Side-chain substitutions in a minibinder against TonB

The target was the bacterial energy transducer TonB, possibly a single domain of it, and the binder was an 80-residue miniprotein. All structures and effects on binding described here were computed, so they are plausible estimates rather than measurements.

Target sequence: MSQKPQRKKQFVRTPAYPGGSKALRDFIQRNVRYPTEALVKRIEGDVHVAFEVDEEGYVHRPRVLRGIGYGCDEEAVRVVSLLRYRPVRNRGVKVTAHMDLVIHFRLPSAQPLEIVYHYRPASDS

Starting design: RRFRMNYSSPFSSMTITLEADDGISFEEVVKVAINAMMIFLGIDGEFEFEIEGNYVELYNKFKDDDGNIQSFYMEPEDEQ

Modelled complex:
């Protein structure tokens, strides 16, 4: 049941990334490679990578906010650097997105690699 | 004029900063912000939105995977 007053309703329709959010996650999953040192030492964990995306879809300044080492941090930055977004229809509006990406490193015999967007970091402690 | 949009869901978060000339309406800035959000988060779908002052409420009309987007607040920067 709606109790909202009469209001202006508008629709935003944008062709999403080809194949939607699944295709984006599949791309990251296909390109992440478990570092040898992490495999040998059985290291698992989450790497948090921050980056910016401009209105033309280019990724800038990928960097690790919280890492696990053993080559995983470098691999996470490398994969994020491969990301390419479609341009935003900006209508004379300049756009910058500040994004966080969490890359899960899980040993192959346990579960498939999974990628979860978590939240924007608040500080650099 | 500058605007900031924060987006969050159980699976993702993002902050979008927008700059618009004074001739561009707040409604147009909101449309660009939603468009950018969809592109950068990889969300496929169509959204309905409502504007009340500086608050924008979003409703996902077509997709329910991890794009359960609720509402966000767009704060214009103060001007002298």
């Amino acid at each position: 049941m709606s109790q909202k007053p009469q209001r202006k309703k508008q629709f935003v329709r944008t062709p999403a990334y080809p194949g939607g959010s699944k295709a984006l996650r599949d791309f990251i999953q296909r390109n992440v490679r478990y570092p040898t040192e992490a495999l040998v030492k059985r290291i698992e964990g989450d790497v948090h990578v921050a980056f910016e995306v401009d209105e033309e879809g280019y990724v800038h300044r990928p960097r690790v906010l919280r890492g696990i080492g053993y080559g995983c941090d470098e691999e996470a930055v490398r994969v994020v650097s491969l990301l390419r977004y479609r341009p935003v229809r900006n209508r004379g509006v300049k756009v910058t997105a500040h994004m966080d990406l969490v890359i899960h490193f899980r040993l192959p015999s346990a579960q498939p690699l999974e990628i979860v967007y978590h939240y924007r970091p608040a500080s650099d402690s | 004029r500058r605007f900031r949009m924060n987006y969050s869901s159980p699976f993702s978060s993002m902050t979008i900063t927008l700059e618009a000339d004074d001739g561009i309406s707040f409604e147009e800035v909101v449309k660009v912000a939603i468009n950018a959000m969809m592109i950068f988060l990889g969300i496929d779908g169509e959204f309905e939105f409502e504007i009340e002052g500086n608050y924008v409420e979003l409703y996902n009309k077509f997709k329910d995977d991890d794009g359960n987007i609720q509402s966000f607040y767009m704060e214009p920067e103060d001007e002298q």

The starting design held TonB with two strands and a helix. Binder strand 2 paired with the backbone of target K94, T96 and H98, while strand 3 lay alongside target V12 and presented glutamates to target K4, R7 and R13. Helix 1 placed binder V32, A36, I39 and F40 against the surface around target V88 and V93. This design was the first baseline, meaning the best design so far, from which each mutant was made and against which it was judged.

1. Relative to the baseline, E57T was predicted to bind about the same. Neither glutamate nor threonine at this strand 4 position made a lasting contact with TonB, which may explain the tolerance. The salt bridge from binder E28 to target R91 disappeared at no apparent cost. The substitution was not kept.

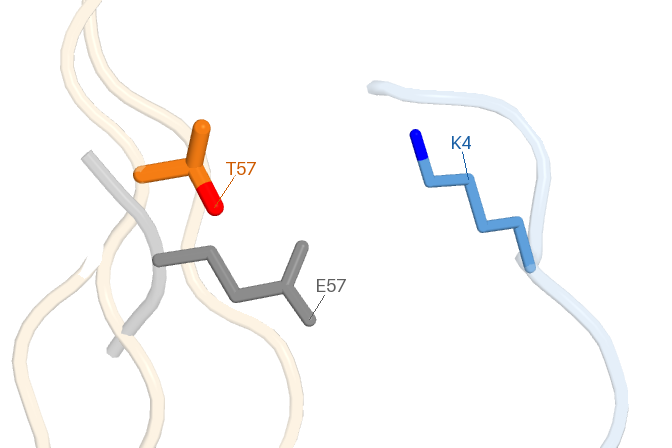
E57T near target K4, with the old side chain in gray, the new one in orange and target residues in blue. These views use one predicted model apiece and draw its polar contacts as dashes; the text counts only contacts that most of the models share.

2. Under F47Y, predicted affinity for the target held steady. In strand 3, binder F47 had formed a backbone hydrogen bond with target V12, whereas the tyrosine packed against that valine. Retaining an aromatic ring may have been enough, and the baseline stayed as it was.

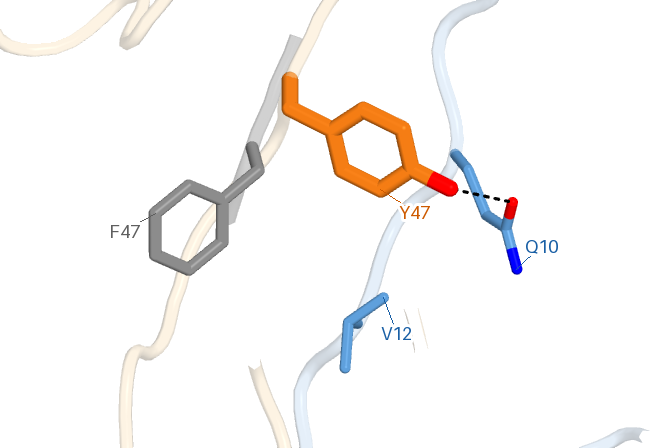
F47Y with target Q10 and V12.

3. Benchmarked against the baseline, the K31I+A36Y+F49M mutant ranked far lower for predicted binding. In helix 1, binder K31 had hydrogen-bonded to target Q10 and binder A36 had rested on target V88, while F49 in strand 3 had covered target Q10 and V12. The mutant could not be placed reliably on TonB, so its contacts offered no explanation. Crowding by the tyrosine was one possibility, but no single substitution could be blamed, and all were discarded.

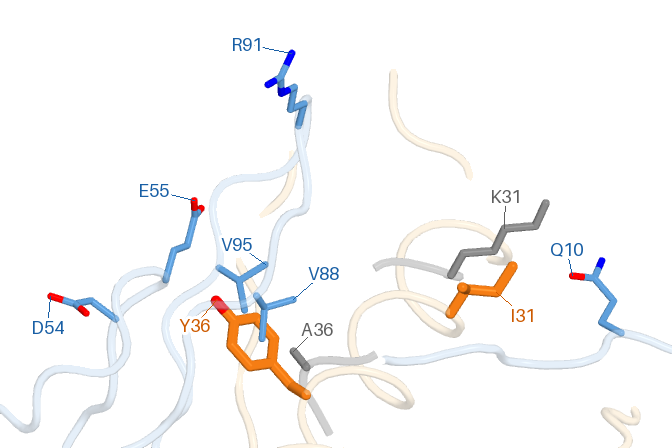
A36Y and K31I with target Q10, V88, R91 and V95.

4. All told, the E50V mutant was predicted to bind the target no differently. Binder E50 in strand 3 had formed salt bridges with target K4 and R7, whereas valine only grazed target Q6, K8 and K9. Exposed ion pairs often contribute little because water competes for the charges, which may have applied here. The baseline retained glutamate.

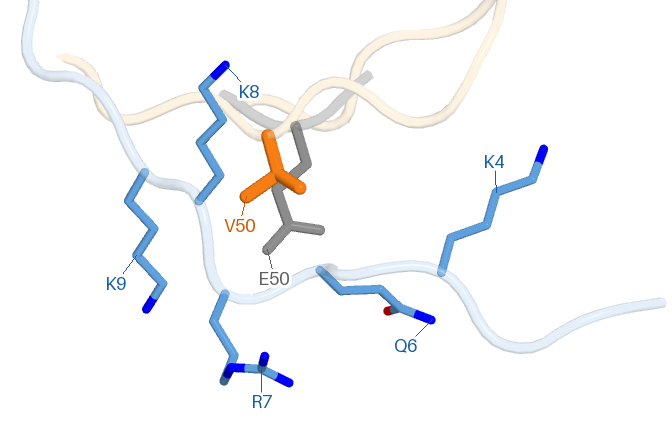
E50V with target K4, Q6, R7, K8 and K9.

5. Against the target, the E48H mutant was predicted to perform on par with the baseline. This strand 3 residue kept its packing on target F11 but left target K9. Binder G45 gained a backbone hydrogen bond with target T14, while binder I39 lost contact with that threonine. Such gains and losses may have cancelled, and the histidine was not adopted.

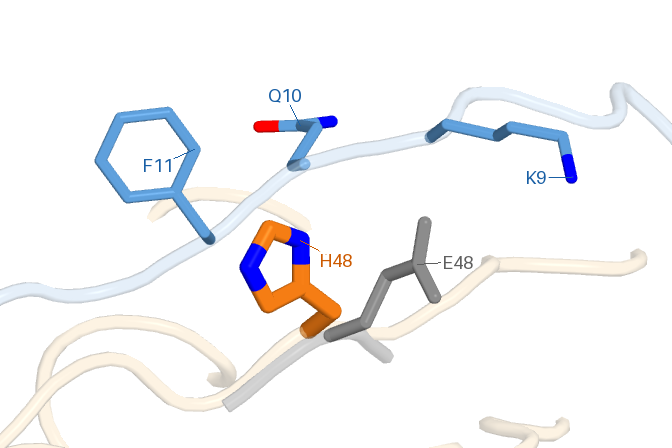
E48H with target K9, Q10 and F11.

6. I24Q+I34T+E46M was likely a large setback for predicted binding. Binder loop residue 24 exchanged packing on target G92 and V93 for a hydrogen bond to the backbone of target R91. In helix 1, threonine still met target V12 but offered less nonpolar surface, and in strand 3, methionine touched target R13 without the former salt bridge. Binder E27 and E28 also lost salt bridges. Poorer hydrophobic packing and lost charge pairing could each have contributed, and the mutant was dropped.

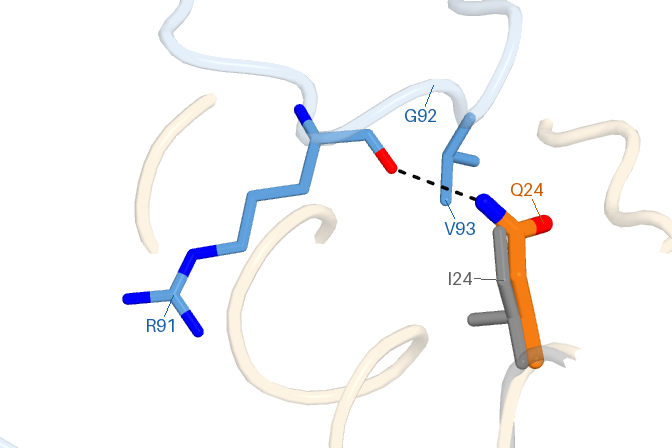
I24Q with target R91, G92 and V93.

7. Relative to the baseline, S13A+I39L+E57D was predicted to bind worse. Binder residue 13 in strand 2 traded contacts with target Y119 and R120 for backbone pairing with target D100. In helix 1, I39 had touched target T14, R86 and V88, but leucine reached only V88. Binder residue 57 remained without a stable contact. Leucine's different branching may have fitted less well, although that change was not tested alone. None was kept.

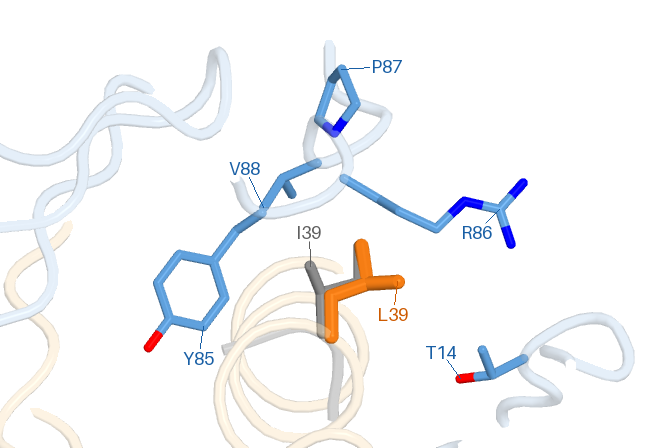
I39L with target T14, R86 and V88.

8. Under N35R, predicted affinity for the target went up. The asparagine in helix 1 had hydrogen-bonded to target T14, whereas arginine packed on target V12, presumably using the nonpolar stretch of its long side chain. Farther away, binder L18 gained packing on target V95 and binder D21 paired with the backbone of target G92, although binder A20, V32 and I39 lost some packing. The benefit may therefore have come partly from better seating of strand 2 and the adjoining loop. This mutant became the baseline.

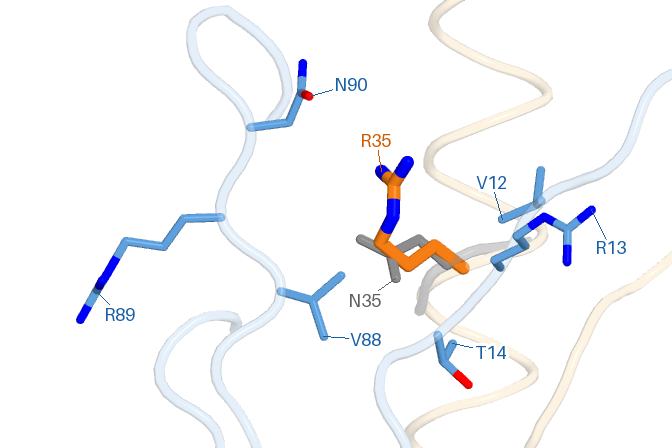
N35R with target V12, T14, V88, R89 and N90.

9. Benchmarked against the new baseline, the A20H+D44W+E46W mutant ranked lower for predicted binding. Binder residue 20 in strand 2 only skimmed TonB either way. Binder loop residue D44 had touched target A16 and G20 and hydrogen-bonded to the backbone of target Y17, whereas tryptophan lay on target P15. Binder W46 preserved packing on target F11 and R13 but could not form the salt bridge. Backbone bonds to target G92 and V102 also vanished, suggesting that the added bulk disturbed strand pairing. The baseline was unchanged.

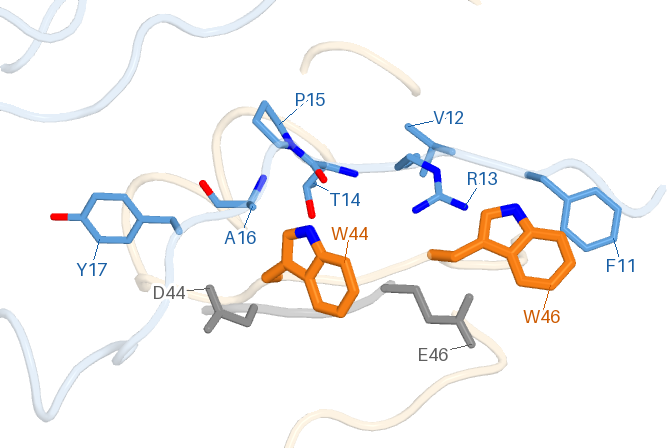
D44W and E46W with target F11, R13, P15, A16 and Y17.

10. All told, the M14F+A36F+E50V mutant was predicted to bind the target more weakly. In strand 2, binder residue 14 kept target M99 but lost A97, while binder V50 packed on target R7 and K9. Binder F36 reached beyond target V88 to neighbours including V53, V95 and A97, yet binder F40 lost its own contact with V88. The new ring may have gained its contacts at the expense of existing packing, though its effect was not isolated. The mutant was set aside.

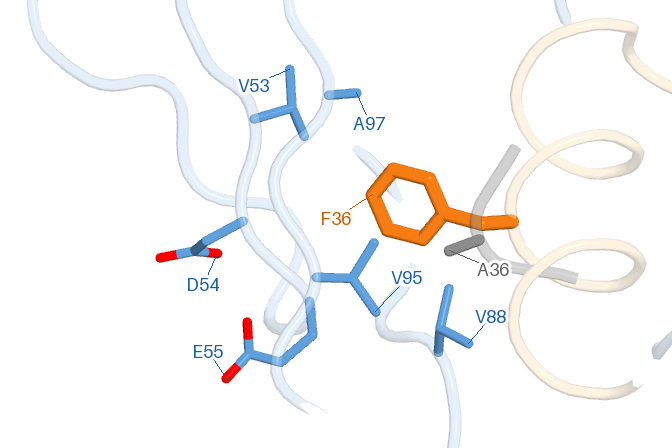
A36F with target V53, V88, V95 and A97.

11. Against the target, the A36M mutant was predicted to perform far worse than the baseline. Alanine had touched only target V88, whereas methionine extended to target V95, T96 and A97, and binder F40 again lost V88. This single substitution suggested that a small residue at position 36 let helix 1 sit close, consistent with the earlier mutants carrying tyrosine or phenylalanine there. Alanine was retained.

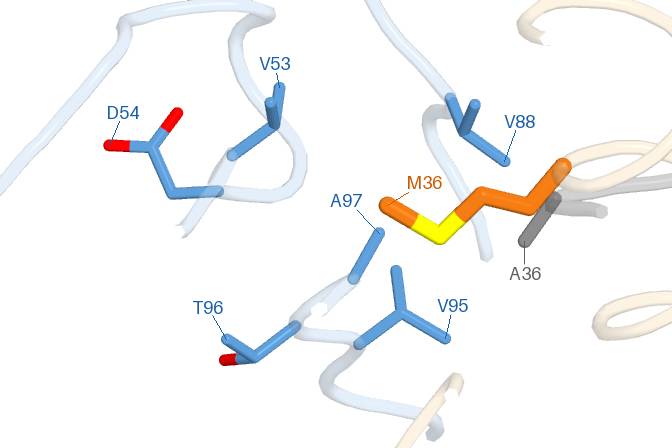
A36M with target V88, V95, T96 and A97.

12. R35K was predicted to be a setback. Lysine preserved the positive charge in helix 1 but only brushed target V12, T14 and R89, where arginine had packed on V12. Binder L18 also lost target V95. Charge alone thus seemed insufficient, and arginine's reach or flat guanidinium group may have set it apart from both lysine and asparagine. Arginine stayed.

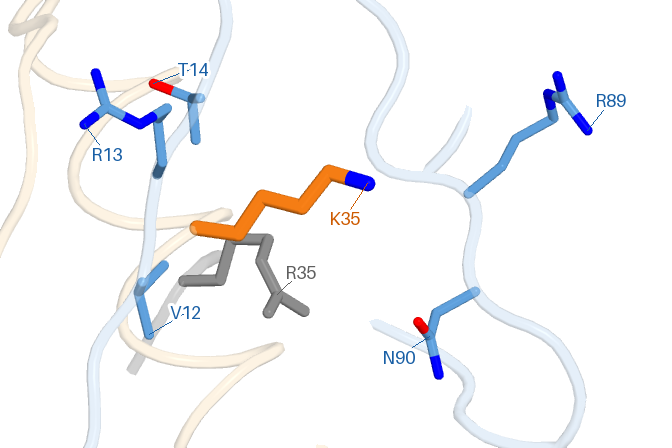
R35K with target V12, T14 and R89.

13. Relative to the baseline, E28L+I43M+E46V was predicted to bind far worse. Binder residue 28 in helix 1 lost its hydrogen bond to target N90, and binder loop residue 43 lost the bond from its backbone to target T14. Binder V46 still touched target R13 but gave up the salt bridge and the packing on target F11. Polar contacts had failed at separate sites, so the decline could not be assigned to one substitution. All were rejected.

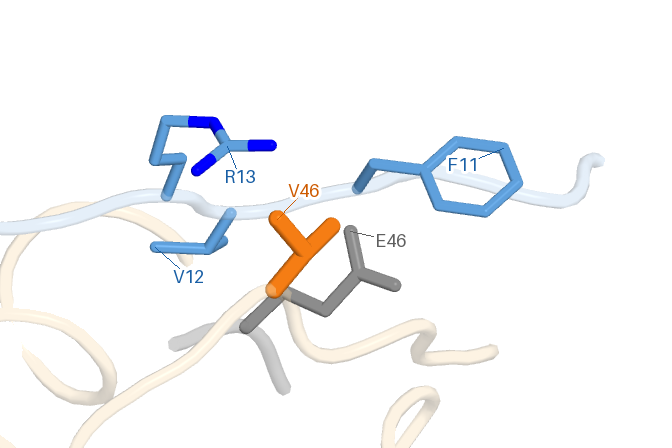
E46V with target F11, V12 and R13.

14. Under V32Y, predicted affinity for the target went down sharply. Valine and tyrosine at this helix 1 position both packed on target N90 and V93, so the local contacts did not explain the fall. Elsewhere, binder F11 lost its backbone bond with target V102, and binder E46 lost its salt bridge with target R13. The large ring may have shifted the whole binder, and it was not kept.

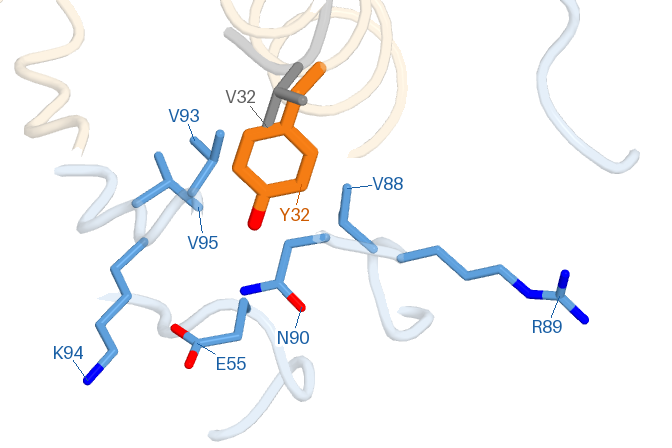
V32Y with target V88, N90, V93 and V95.

15. Benchmarked against the baseline, the V32D mutant ranked lower for predicted binding. Aspartate retained the packing on target N90 and V93 and added a hydrogen bond to N90, while binder E50 lost target K9. The new bond probably did not repay the cost of stripping water from a carboxylate beside target V93. Together with the tyrosine result, this suggested a site suited to a compact nonpolar residue, and valine remained.

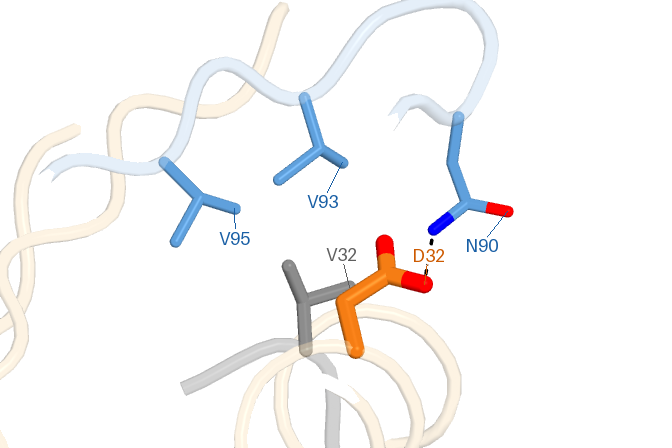
V32D with target N90, V93 and V95.

16. All told, the L18F+D44E+F47Y mutant was predicted to bind the target no differently. In strand 2, phenylalanine covered target V93 and V95 as leucine had. Binder E44 and Y47 made only glancing contacts, and hydrogen bonds to the backbone of target V12, T14 and Y17 were lost. The contacts did not explain why these losses were tolerated. The baseline stood.

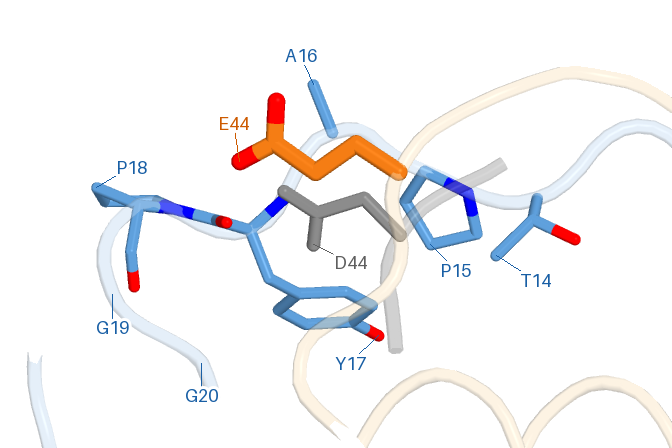
D44E with target A16, Y17, P18, G19 and G20.

17. Against the target, the F11D+S12Q+T17D mutant was predicted to perform better than the baseline. Binder loop residue 11 kept its backbone pairing with target V102 and, as aspartate, added a hydrogen bond to target H104. In strand 2, binder Q12 packed on target L101, which serine had scarcely reached. Binder D17 kept its backbone bond with target T96 and added a hydrogen bond to target H98, while binder L18 lost target V95. Carboxylates are good partners for histidine and plausibly reinforced the strand pairing, but no substitution could be credited alone. All three were carried forward.

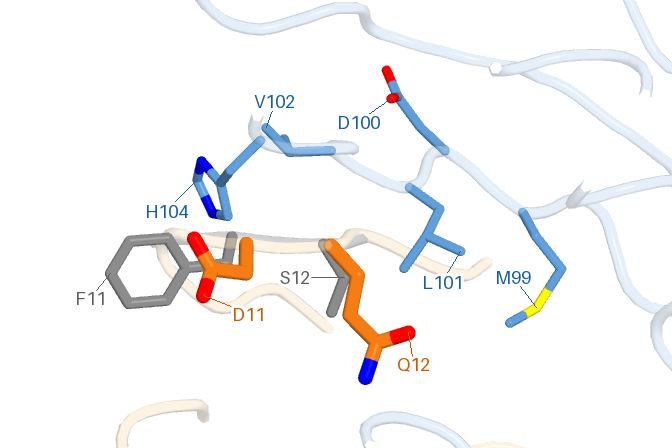
F11D and S12Q with target L101, V102 and H104.

The best design overall was F11D+S12Q+T17D+N35R, which was predicted to bind better than the start and had a confidently modelled interface.

Final design: RRFRMNYSSPDQSMTIDLEADDGISFEEVVKVAIRAMMIFLGIDGEFEFEIEGNYVELYNKFKDDDGNIQSFYMEPEDEQ

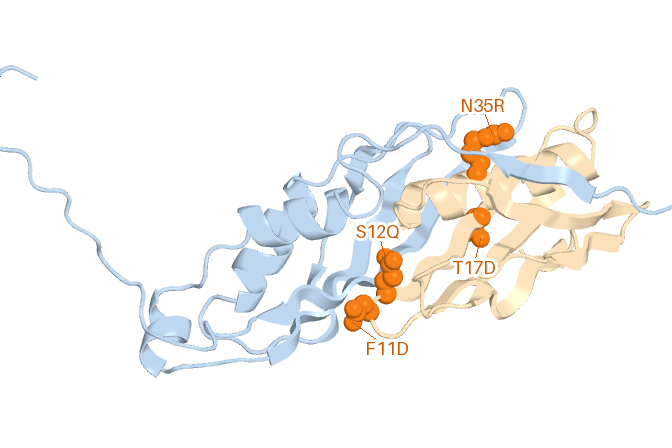
The final complex, with the target in pale blue, the binder in pale orange and the side chains that differ from the start as orange spheres.

Taken together, the predictions favored a binder that paired with two TonB strands, using the stretch from binder residue 11 to 21 against target G92 to V102, and binder G45, F47 and F49 against target T14, V12 and Q10. Along the first stretch they favored, as a set, aspartates at binder positions 11 and 17 facing the target's histidines and glutamine at 12 against target L101.

In helix 1 they favored compact, nonpolar V32 and small A36, with I39 and F40 covering the patch around target V88. Arginine was preferred to asparagine or lysine at binder position 35, although it had no steady target contact in the final complex and its role remained uncertain. Combined substitutions gave weaker support for keeping binder I24 and I34 hydrophobic and E28 and E46 acidic, while positions 47, 48, 50 and 57 tolerated the single changes tried. The predictions argued most clearly against bulk at binder positions 32 and 36 and a negative charge at 32, even where the new side chain added contacts.